# A minibinder against an oxidoreductase: what the interface asked for

The binder covered a broad surface of an oxidoreductase, made of loops and parts of several helices. That surface included a glycine-rich turn, a pair of neighboring arginines, a stretch of exposed backbone and a patch of aliphatic and aromatic side chains. The 94-residue starting design met it mainly with its second strand and second helix.

Target: MNQKVVVVTGCTEGGIGYHLAKEFAQNNCRVFATARRVEAIGDVEALGMEKVHLDVANKESIQTAIEQIVEKAGRIDILVNNAAIHSVGAIADVDLGQVRRAIETNVIGVLAMSQAVIPLMAAQGGGKIVNIGSIVGYLPLPWAGIYSMTKAALSSFSDTMRIEVKPFNIDVIVVTPDVIPSHPRPLLSSISQEQSNPTSTSPARRRRPSH

Starting binder: MSKELTVDVKIPPFTVVKNGVDVDVEVDFTAKVEGNDPDELYNNYMEKFKENVDDLAKELSKDTGISEEGLKVVLTMRATEAILAELMYLESNE

The predicted pose of the binder on its target:
Amino acid sequence: MNQKVVVVTGCTEGGIGYHLAKEFAQNNCRVFATARRVEAIGDVEALGMEKVHLDVANKESIQTAIEQIVEKAGRIDILVNNAAIHSVGAIADVDLGQVRRAIETNVIGVLAMSQAVIPLMAAQGGGKIVNIGSIVGYLPLPWAGIYSMTKAALSSFSDTMRIEVKPFNIDVIVVTPDVIPSHPRPLLSSISQEQSNPTSTSPARRRRPSH
Amino acid sequence: MSKELTVDVKIPPFTVVKNGVDVDVEVDFTAKVEGNDPDELYNNYMEKFKENVDDLAKELSKDTGISEEGLKVVLTMRATEAILAELMYLESNE
């Protein structure tokens, strides 16, 4: 049986990437959970996931990780760009070196990962790129201005990339986990619904507590 | 009566750039909370987090040199993401 092959960046245990990776694995996907420090991912092999070292700010690391995954699985169906770092400071004072490092991971790293997988997905006949955004990319938050700036950049280039790669049957979506704080939607269902009309979603795994 | 739910949520480590260098920050905060629905779980978790954020930020500021006010913002973002990720996972497995 052909499994969908999923790559998730930034899979530190307990984070959004980690939980998404677990959910994909529980839905019969072959999941490559990636992080700069593979030990930070936790013991996920019992769930059928495979751990891969990946620093999205490092071109050679990207190449090595993609080659390793393709050697093992032959394809990449879904890329989840979740890896990110914080830059803390007031806009008037923040060290520009910090700004450059945040841009390198949160913006350029996502672009580089996308560039690495798009030719492969096009040759396969399609794929999906999921970029984990944040509401702070649209709302001001003191001390987090650089992080917010990088998330706004992510949303902007994702919209353009979506148009550009549509002819290759590649979907690009931005997921903002903090949009529905009272009744969070399952992230996997959100990814599925973006590809199609909401009424044609996969079987419901959604539960909403009454109240 | 609805079924009582329990979650035990740790704020995961995160990376902060300081003086041009990436610093991996370990956060010593986990809270186990109970509630009848996800909204109650979220509120109870964030309440416990808010009781601790000042001390967490103070300790991390000593370790990293980053301002306490800036760390409170990042820690709040991380706590919010951690509990929401756990609640989204819980709903998906229903």
């Amino acid at each position: 049986m052909n499994q969908k092959v999923v790559v998730v960046t930034g899979c530190t245990e307990g984070g959004i990437g980690y939980h998404l990776a677990k959910e994909f694995a529980q839905n019969n996907c072959r999941v490559f959970a990636t992080a700069r420090r593979v030990e930070a991912i936790g013991d996920v092999e019992a769930l059928g996931m495979e751990k891969v070292h990946l620093d999205v700010a490092n071109k050679e690391s990207i190449q090595t990780a993609i080659e390793q995954i393709v050697e093992k699985a032959g394809r990449i169906d879904i890329l989840v760009n979740n890896a990110a770092i914080h830059s803390v400071g007031a806009i008037a004072d923040v060290d520009l070196g910090q700004v450059r490092r945040a841009i390198e991971t949160n913006v350029i790293g996502v672009l580089a990962m996308s560039q690495a997988v798009i030719p492969l997905m096009a040759a396969q006949g399609g794929g999906k790129i999921v970029n984990i955004g944040s509401i702070v990319g649209y709302l001001p938050l003191p001390w987090a201005g650089i992080y917010s700036m990088t998330k706004a950049a992510l949303s902007s280039f994702s919209d353009t990339m979506r148009i550009e790669v549509k002819p290759f049957n590649i979907d690009v979506i931005v997921v903002t986990p903090d949009v529905i704080p009272s009744h969070p939607r399952p992230l996997l269902s959100s990814i599925s619904q973006e590809q199609s009309n909401p009424t044609s979603t996969s079987p419901a795994r959604r539960r909403r507590p009454s109240h | 009566m609805s079924k009582e739910l329990t979650v035990d949520v740790k704020i995961p480590p995160f990376t902060v750039v300081k003086n041009g260098v990436d610093v991996d920050v370990e956060v010593d905060f986990t809270a186990k909370v109970e509630g009848n629905d996800p909204d109650e779980l979220y509120n109870n978790y964030m309440e416990k987090f808010k009781e601790n954020v000042d001390d967490l930020a103070k300790e991390l500021s000593k370790d990293t040199g980053i301002s306490e006010e800036g760390l409170k913002v990042v820690l709040t973002m991380r706590a919010t993401e951690a509990i929401l990720a756990e609640l989204m996972y819980l709903e998906s497995n229903e």

All structures and binding outcomes here came from computational prediction, and none from experiment. Each step changed the binder and was compared with the current lead, the best design up to that point.

## Step 1: L84I

L84I was predicted to be neutral for binding. On the binder's second helix, leucine had rested against target D178, while isoleucine also reached V179 and I180. However, the pose shifted and binder E81 lost touch with target I16, which may have offset the gain. The starting design remained the lead.

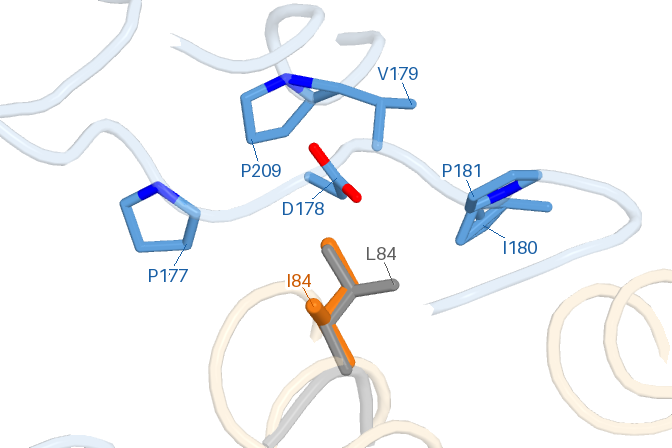
L84I beside target D178, V179 and I180, with the old side chain in gray, the new one in orange and target residues in blue. The close-ups each come from a single predicted structure, whose polar contacts are dashed; the discussion ignores those that don't recur across predictions.

## Step 2: N93Q

Modeled next was N93Q, and it appeared to enhance binding. Near the end of the second helix, asparagine had only grazed target Q26. Glutamine, which carries the same amide one carbon farther out, formed a hydrogen bond with it, so the extra reach was the likely benefit. Binder P38 also came to rest on target P184. N93Q entered the lead.

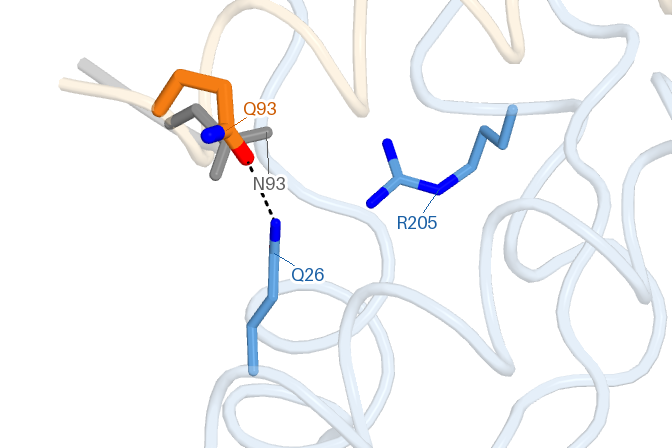
N93Q with target Q26 and R205.

## Step 3: E81I and E91R

Predicted affinity after E81I and E91R was greatly reduced. Both positions lay on the second helix, where E81 had touched target I16, close to the like charge of D178, and E91 had lain against R185 and P186. The variant had no reliable pose, so its contacts could not be read. An arginine beside target R185 may have been repelled, or position 81 may have needed a polar group. Neither change was kept.

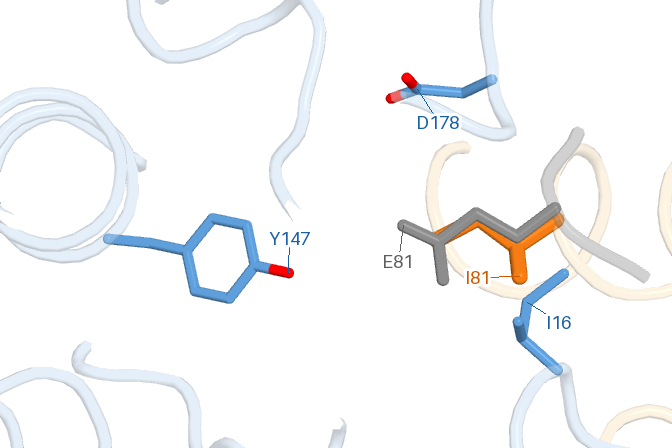
E81I with target I16, Y147 and D178.

## Step 4: V17I, E26D, L84I and E86S

With V17I, E26D, L84I and E86S, modeled binding improved. On the second strand, I17 kept valine's contacts with target I85, Q98 and R101 and its backbone pairing with H86, and extended to A102. In a binder loop, D26 formed a salt bridge with target R37, where the longer glutamate had found no steady partner.

On the second helix, I84 added target V179, while S86 gave up a hydrogen bond to H19. The added packing and charge pairing plausibly outweighed that loss, though no single change could be credited. All four were carried forward.

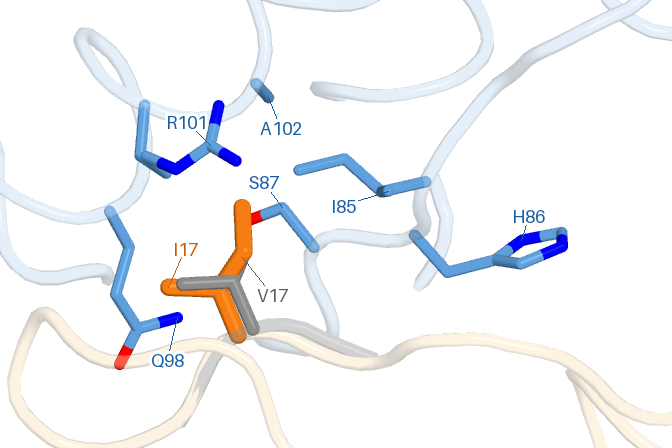
V17I with target I85, H86, Q98, R101 and A102.

## Step 5: P38Y, M77I and E91A

The variant carrying P38Y, M77I and E91A had a much higher predicted affinity than the current lead. On the first helix, Y38 lay against target P184, whereas proline had made no lasting contact in that lead. A91 also settled on P184, replacing a glutamate contact with R206. I77 stayed on target V136 and L141 but lacked methionine's contact with Y147.

Aromatic rings and methyl groups both suit proline's nonpolar ring, so covering P184 was a plausible source of the gain, though the changes were not separated. All three joined the lead.

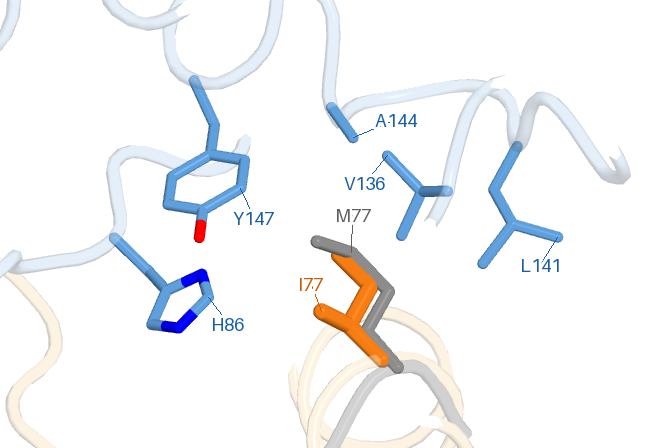
M77I with target V136, L141 and Y147.

## Step 6: R78E and E94Q

R78E with E94Q was favorable for predicted binding. On the second helix, arginine had simply leaned on target H86, whereas glutamate hydrogen-bonded to it, as a carboxylate readily does with a histidine NH. Binder I77 also gained contact with target Y147. The terminal position 94 had no steady partner before or after, making R78E the likelier contributor. Both changes were retained.

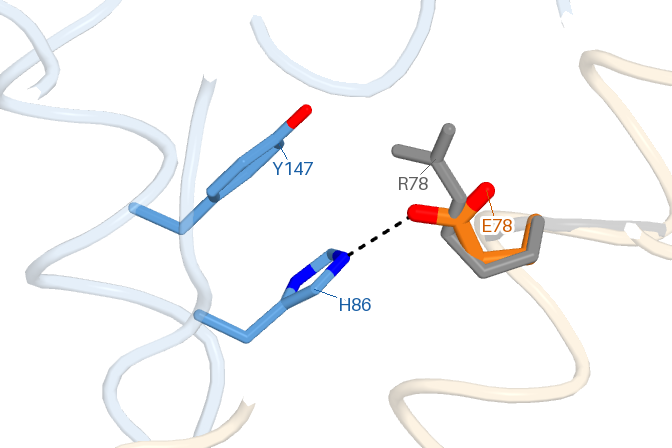
R78E with target H86 and Y147.

## Step 7: D24E

D24E appeared, in the model, to leave binding unaffected. On the third strand, either acid formed salt bridges with target R36 and R37, suggesting that charge mattered more here than length. Binder D22 gained a salt bridge to R36 while binder T15 lost its hydrogen bond to it. The lead kept D24.

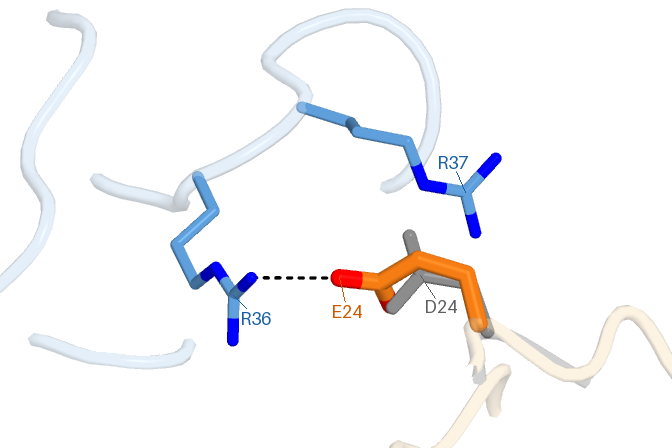
D24E with target R36 and R37.

## Step 8: P12Y and Y89H

Computed affinity after P12Y and Y89H fell sharply. In a binder loop, P12 had fitted against target G14 and G15. On the second helix, Y89 had covered target H19, K22 and Q26 and hydrogen-bonded to Q26. No dependable pose emerged for the variant. Tyrosine may have been too bulky for the glycine turn, or histidine too short to replace Y89. Both changes were dropped.

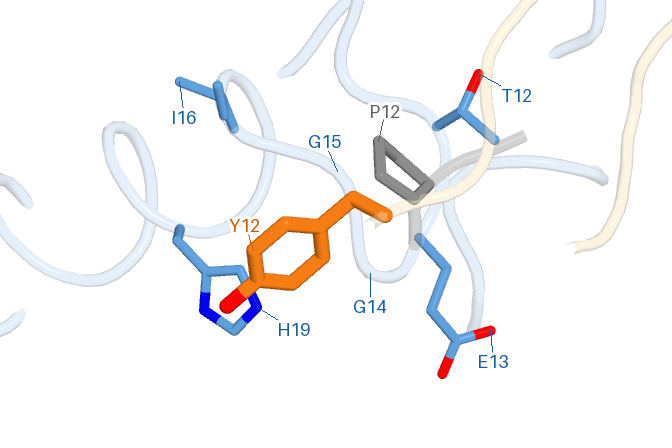
P12Y with target T12, E13, G14 and G15.

## Step 9: P13A, D63K and T80I

Modeled binding after P13A, D63K and T80I was essentially unchanged. Loop residue P13 had sat on target T12 and A40, while alanine only brushed T12 and R37. Position 63, on the first helix, stayed out of steady contact, and position 80 met target I135 as either threonine or isoleucine. These sites seemed tolerant, although opposing effects could have canceled. The lead stood.

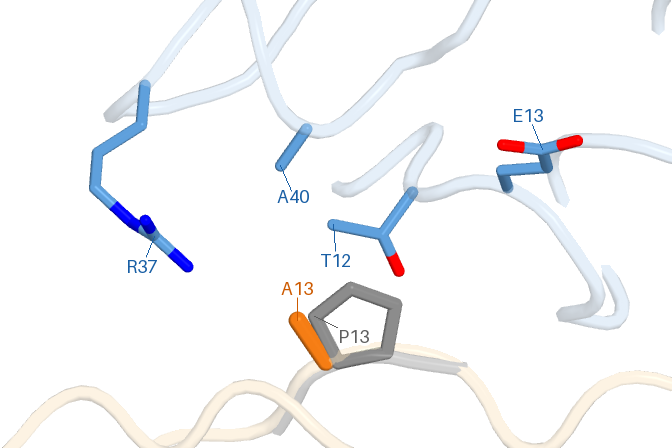
P13A with target T12, R37 and A40.

## Step 10: K10R, D24R and D39M

The K10R, D24R and D39M variant fell far below the current lead in predicted affinity. R24 gave up the salt bridges to target R36 and R37 and put a positive charge beside R37. Binder D26 lost its bridge to R37 as well, and T15 its hydrogen bond to R36.

On the first strand, R10 added a hydrogen bond to the backbone of target E13, and on the first helix M39 lay against I180, which aspartate had hardly reached. With those local gains, the charge reversal was the most likely cause of the drop. Nothing was kept.

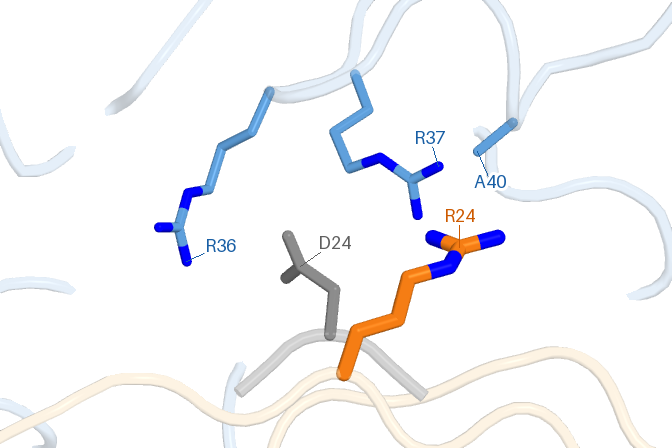
D24R with target R36 and R37.

## Step 11: Y42F

Y42F was neutral for computed binding. This first-helix position made no steady target contact with or without its hydroxyl. Elsewhere, binder P13 gained a backbone hydrogen bond to target T12 and V73 reached W143, without evident benefit. The lead kept Y42.

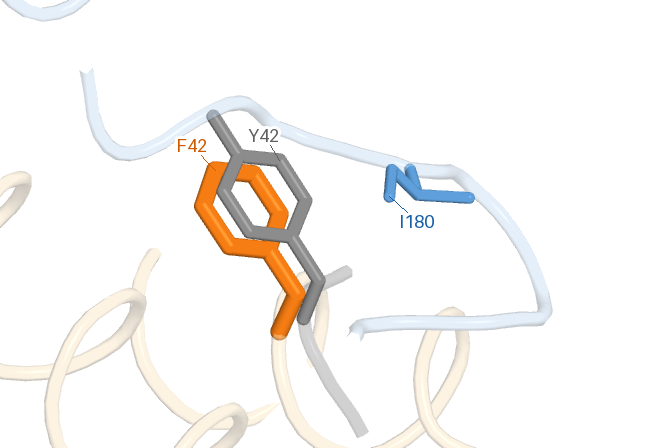
Y42F with target I180.

## Step 12: V16I

The model of V16I suggested no real effect on binding. On the second strand, valine had skimmed target H86 and V88, and isoleucine sat more fully against both. There was evidently room for another carbon, but the closer contact brought no predicted gain, and V16 stayed.

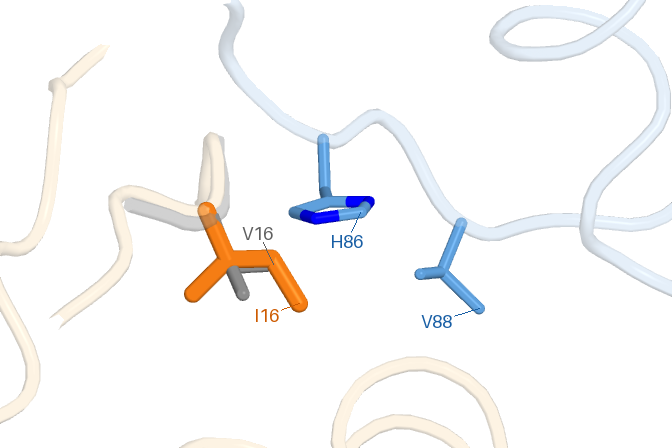
V16I with target H86 and V88.

## Step 13: E4L and Y42F

Predicted affinity after E4L and Y42F stayed level. Position 4, in a loop near the binder's N-terminus, had no steady target partner as either residue, and F42 only grazed target V179. The added hydrophobicity probably had too little target surface to cover. Neither change was adopted.

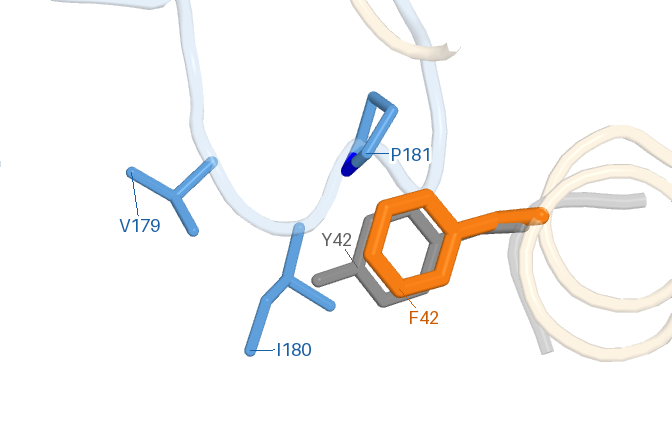
Y42F with target V179, I180 and P181.

## Step 14: G70A

Binding after G70A was computed to be about the same. Glycine on the second helix had scarcely met target V88 and W143, while alanine's methyl rested on V88. Binder V73, T76 and T80 gained nonpolar contacts, but I77 lost target Y147 and E81 lost a hydrogen bond to S134. The exchange appeared even, and the lead kept G70.

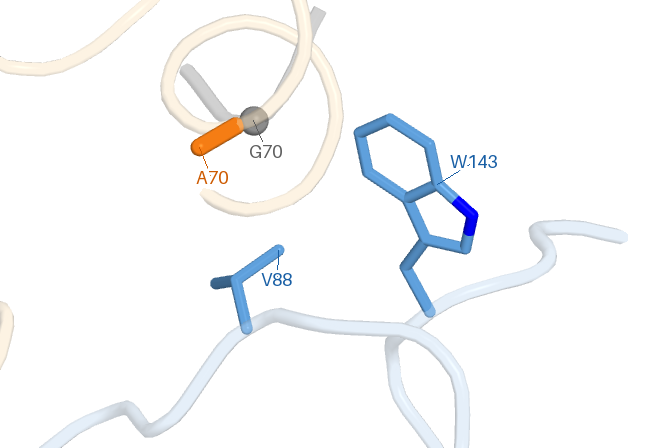
G70A with target V88 and W143.

## Step 15: I17V, E81D and I84L

The variant with I17V, E81D and I84L matched the current lead in predicted affinity. V17 lost target A102 but held the backbone pairing with H86. D81 stayed on target I16 while losing I135 and the hydrogen bond to S134, and L84 traded I135 for P181.

Two of these changes reversed parts of step 4, suggesting that the isoleucines at 17 and 84 were not essential. The shorter acid at 81 also seemed acceptable. The lead was left as it was.

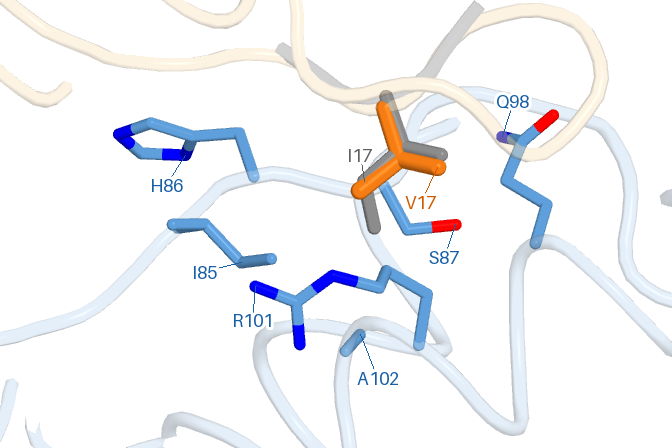
I17V with target I85, H86, Q98, R101 and A102.

## Step 16: P12A, I17V, G70N and A85T

P12A, I17V, G70N and A85T together were predicted to be unfavorable for binding. A12 touched target T12 and G14 but lost G15, and V17 again lost A102. N70 put a polar amide against nonpolar target V88, while T85 brought more bulk to alanine's site on I16 and H19. Binder I77 also lost target Y147.

Since V17 had been tolerated in step 15, the other changes were likelier causes, but the contacts did not single one out. All four were discarded.

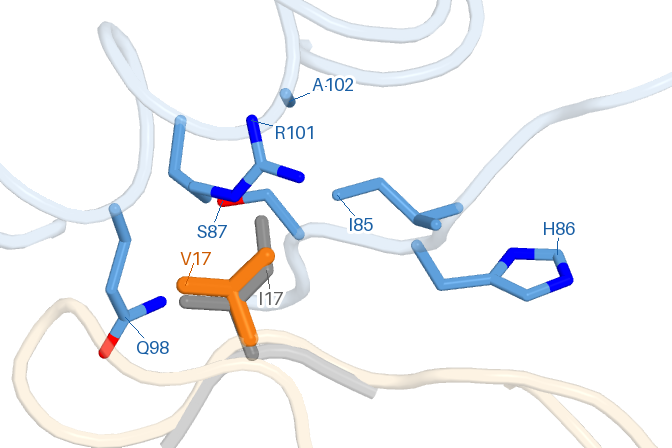
I17V with target I85, H86, Q98, R101 and A102.

## Step 17: K10F, D24S and E69Q

K10F, D24S and E69Q appeared to impair modeled binding severely. S24 offered a hydrogen bond to target R37 in place of the salt bridges to R36 and R37. F10 touched target E13 and G14 but lacked lysine's positive charge, and Q69 stayed on W143. Binder P12 and P13 slipped off target G15 and A40, and I77 off Y147.

As in step 10, removing the acid at 24 was the leading explanation, although both variants also replaced K10. The lead was unchanged.

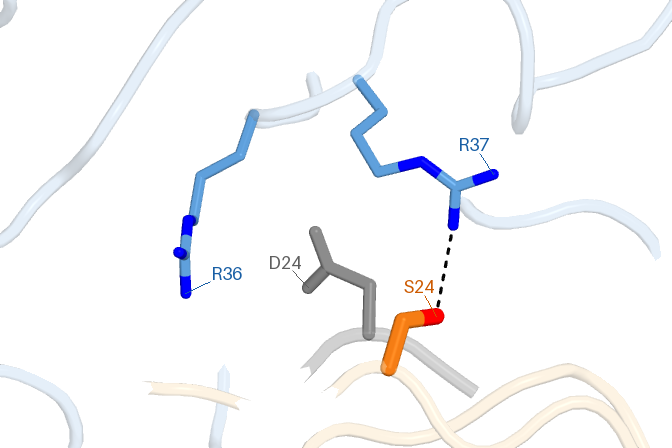
D24S with target R36 and R37.

## The resulting design

The best design was the lead from step 6, which carried V17I, E26D, P38Y, M77I, R78E, L84I, E86S, E91A, N93Q and E94Q. It had a confidently modeled interface and was predicted to bind far better than the start.

Final binder: MSKELTVDVKIPPFTVIKNGVDVDVDVDFTAKVEGNDYDELYNNYMEKFKENVDDLAKELSKDTGISEEGLKVVLTIEATEAIIASLMYLASQQ

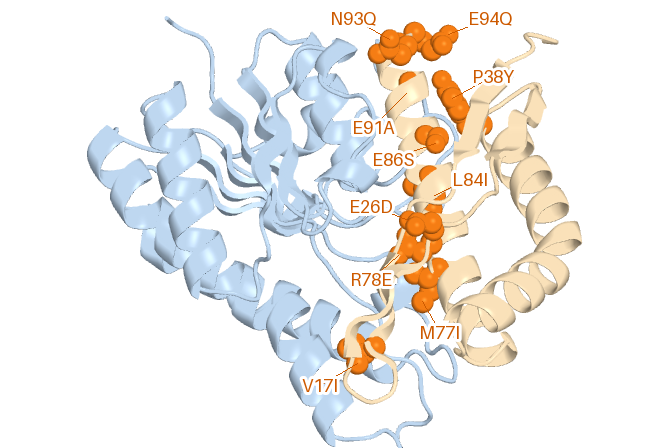
The final complex, with the target in pale blue, the binder in pale orange and side chains that differ from the start as orange spheres.

## What this target wanted

The predictions favored a binder strand paired with the backbone of target H86 through positions 15 and 17, with valine or isoleucine at 17. They favored acids at binder 22, 24 and 26, facing target R101, R36 and R37. Either aspartate or glutamate served at 24.

Along the second helix, the preferred design placed aliphatic side chains at 77 and 84, against the target's V136, L141 and Y147 patch and its P177 region. Binder Y38 and A91 covered target P184. Polar side chains with suitable reach supplied hydrogen bonds, from E78 to target H86 and from Y89 and Q93 to target Q26. Of the improving changes, only N93Q was tested alone.

The predictions argued most clearly against losing the negative charge at binder 24. They also gave reason for caution over replacing K10, P12 or Y89, and over isoleucine at 81 or arginine at 91, though each was tried only alongside other changes. Extra hydrophobicity at binder 4, 16, 42 and 70 brought no predicted benefit.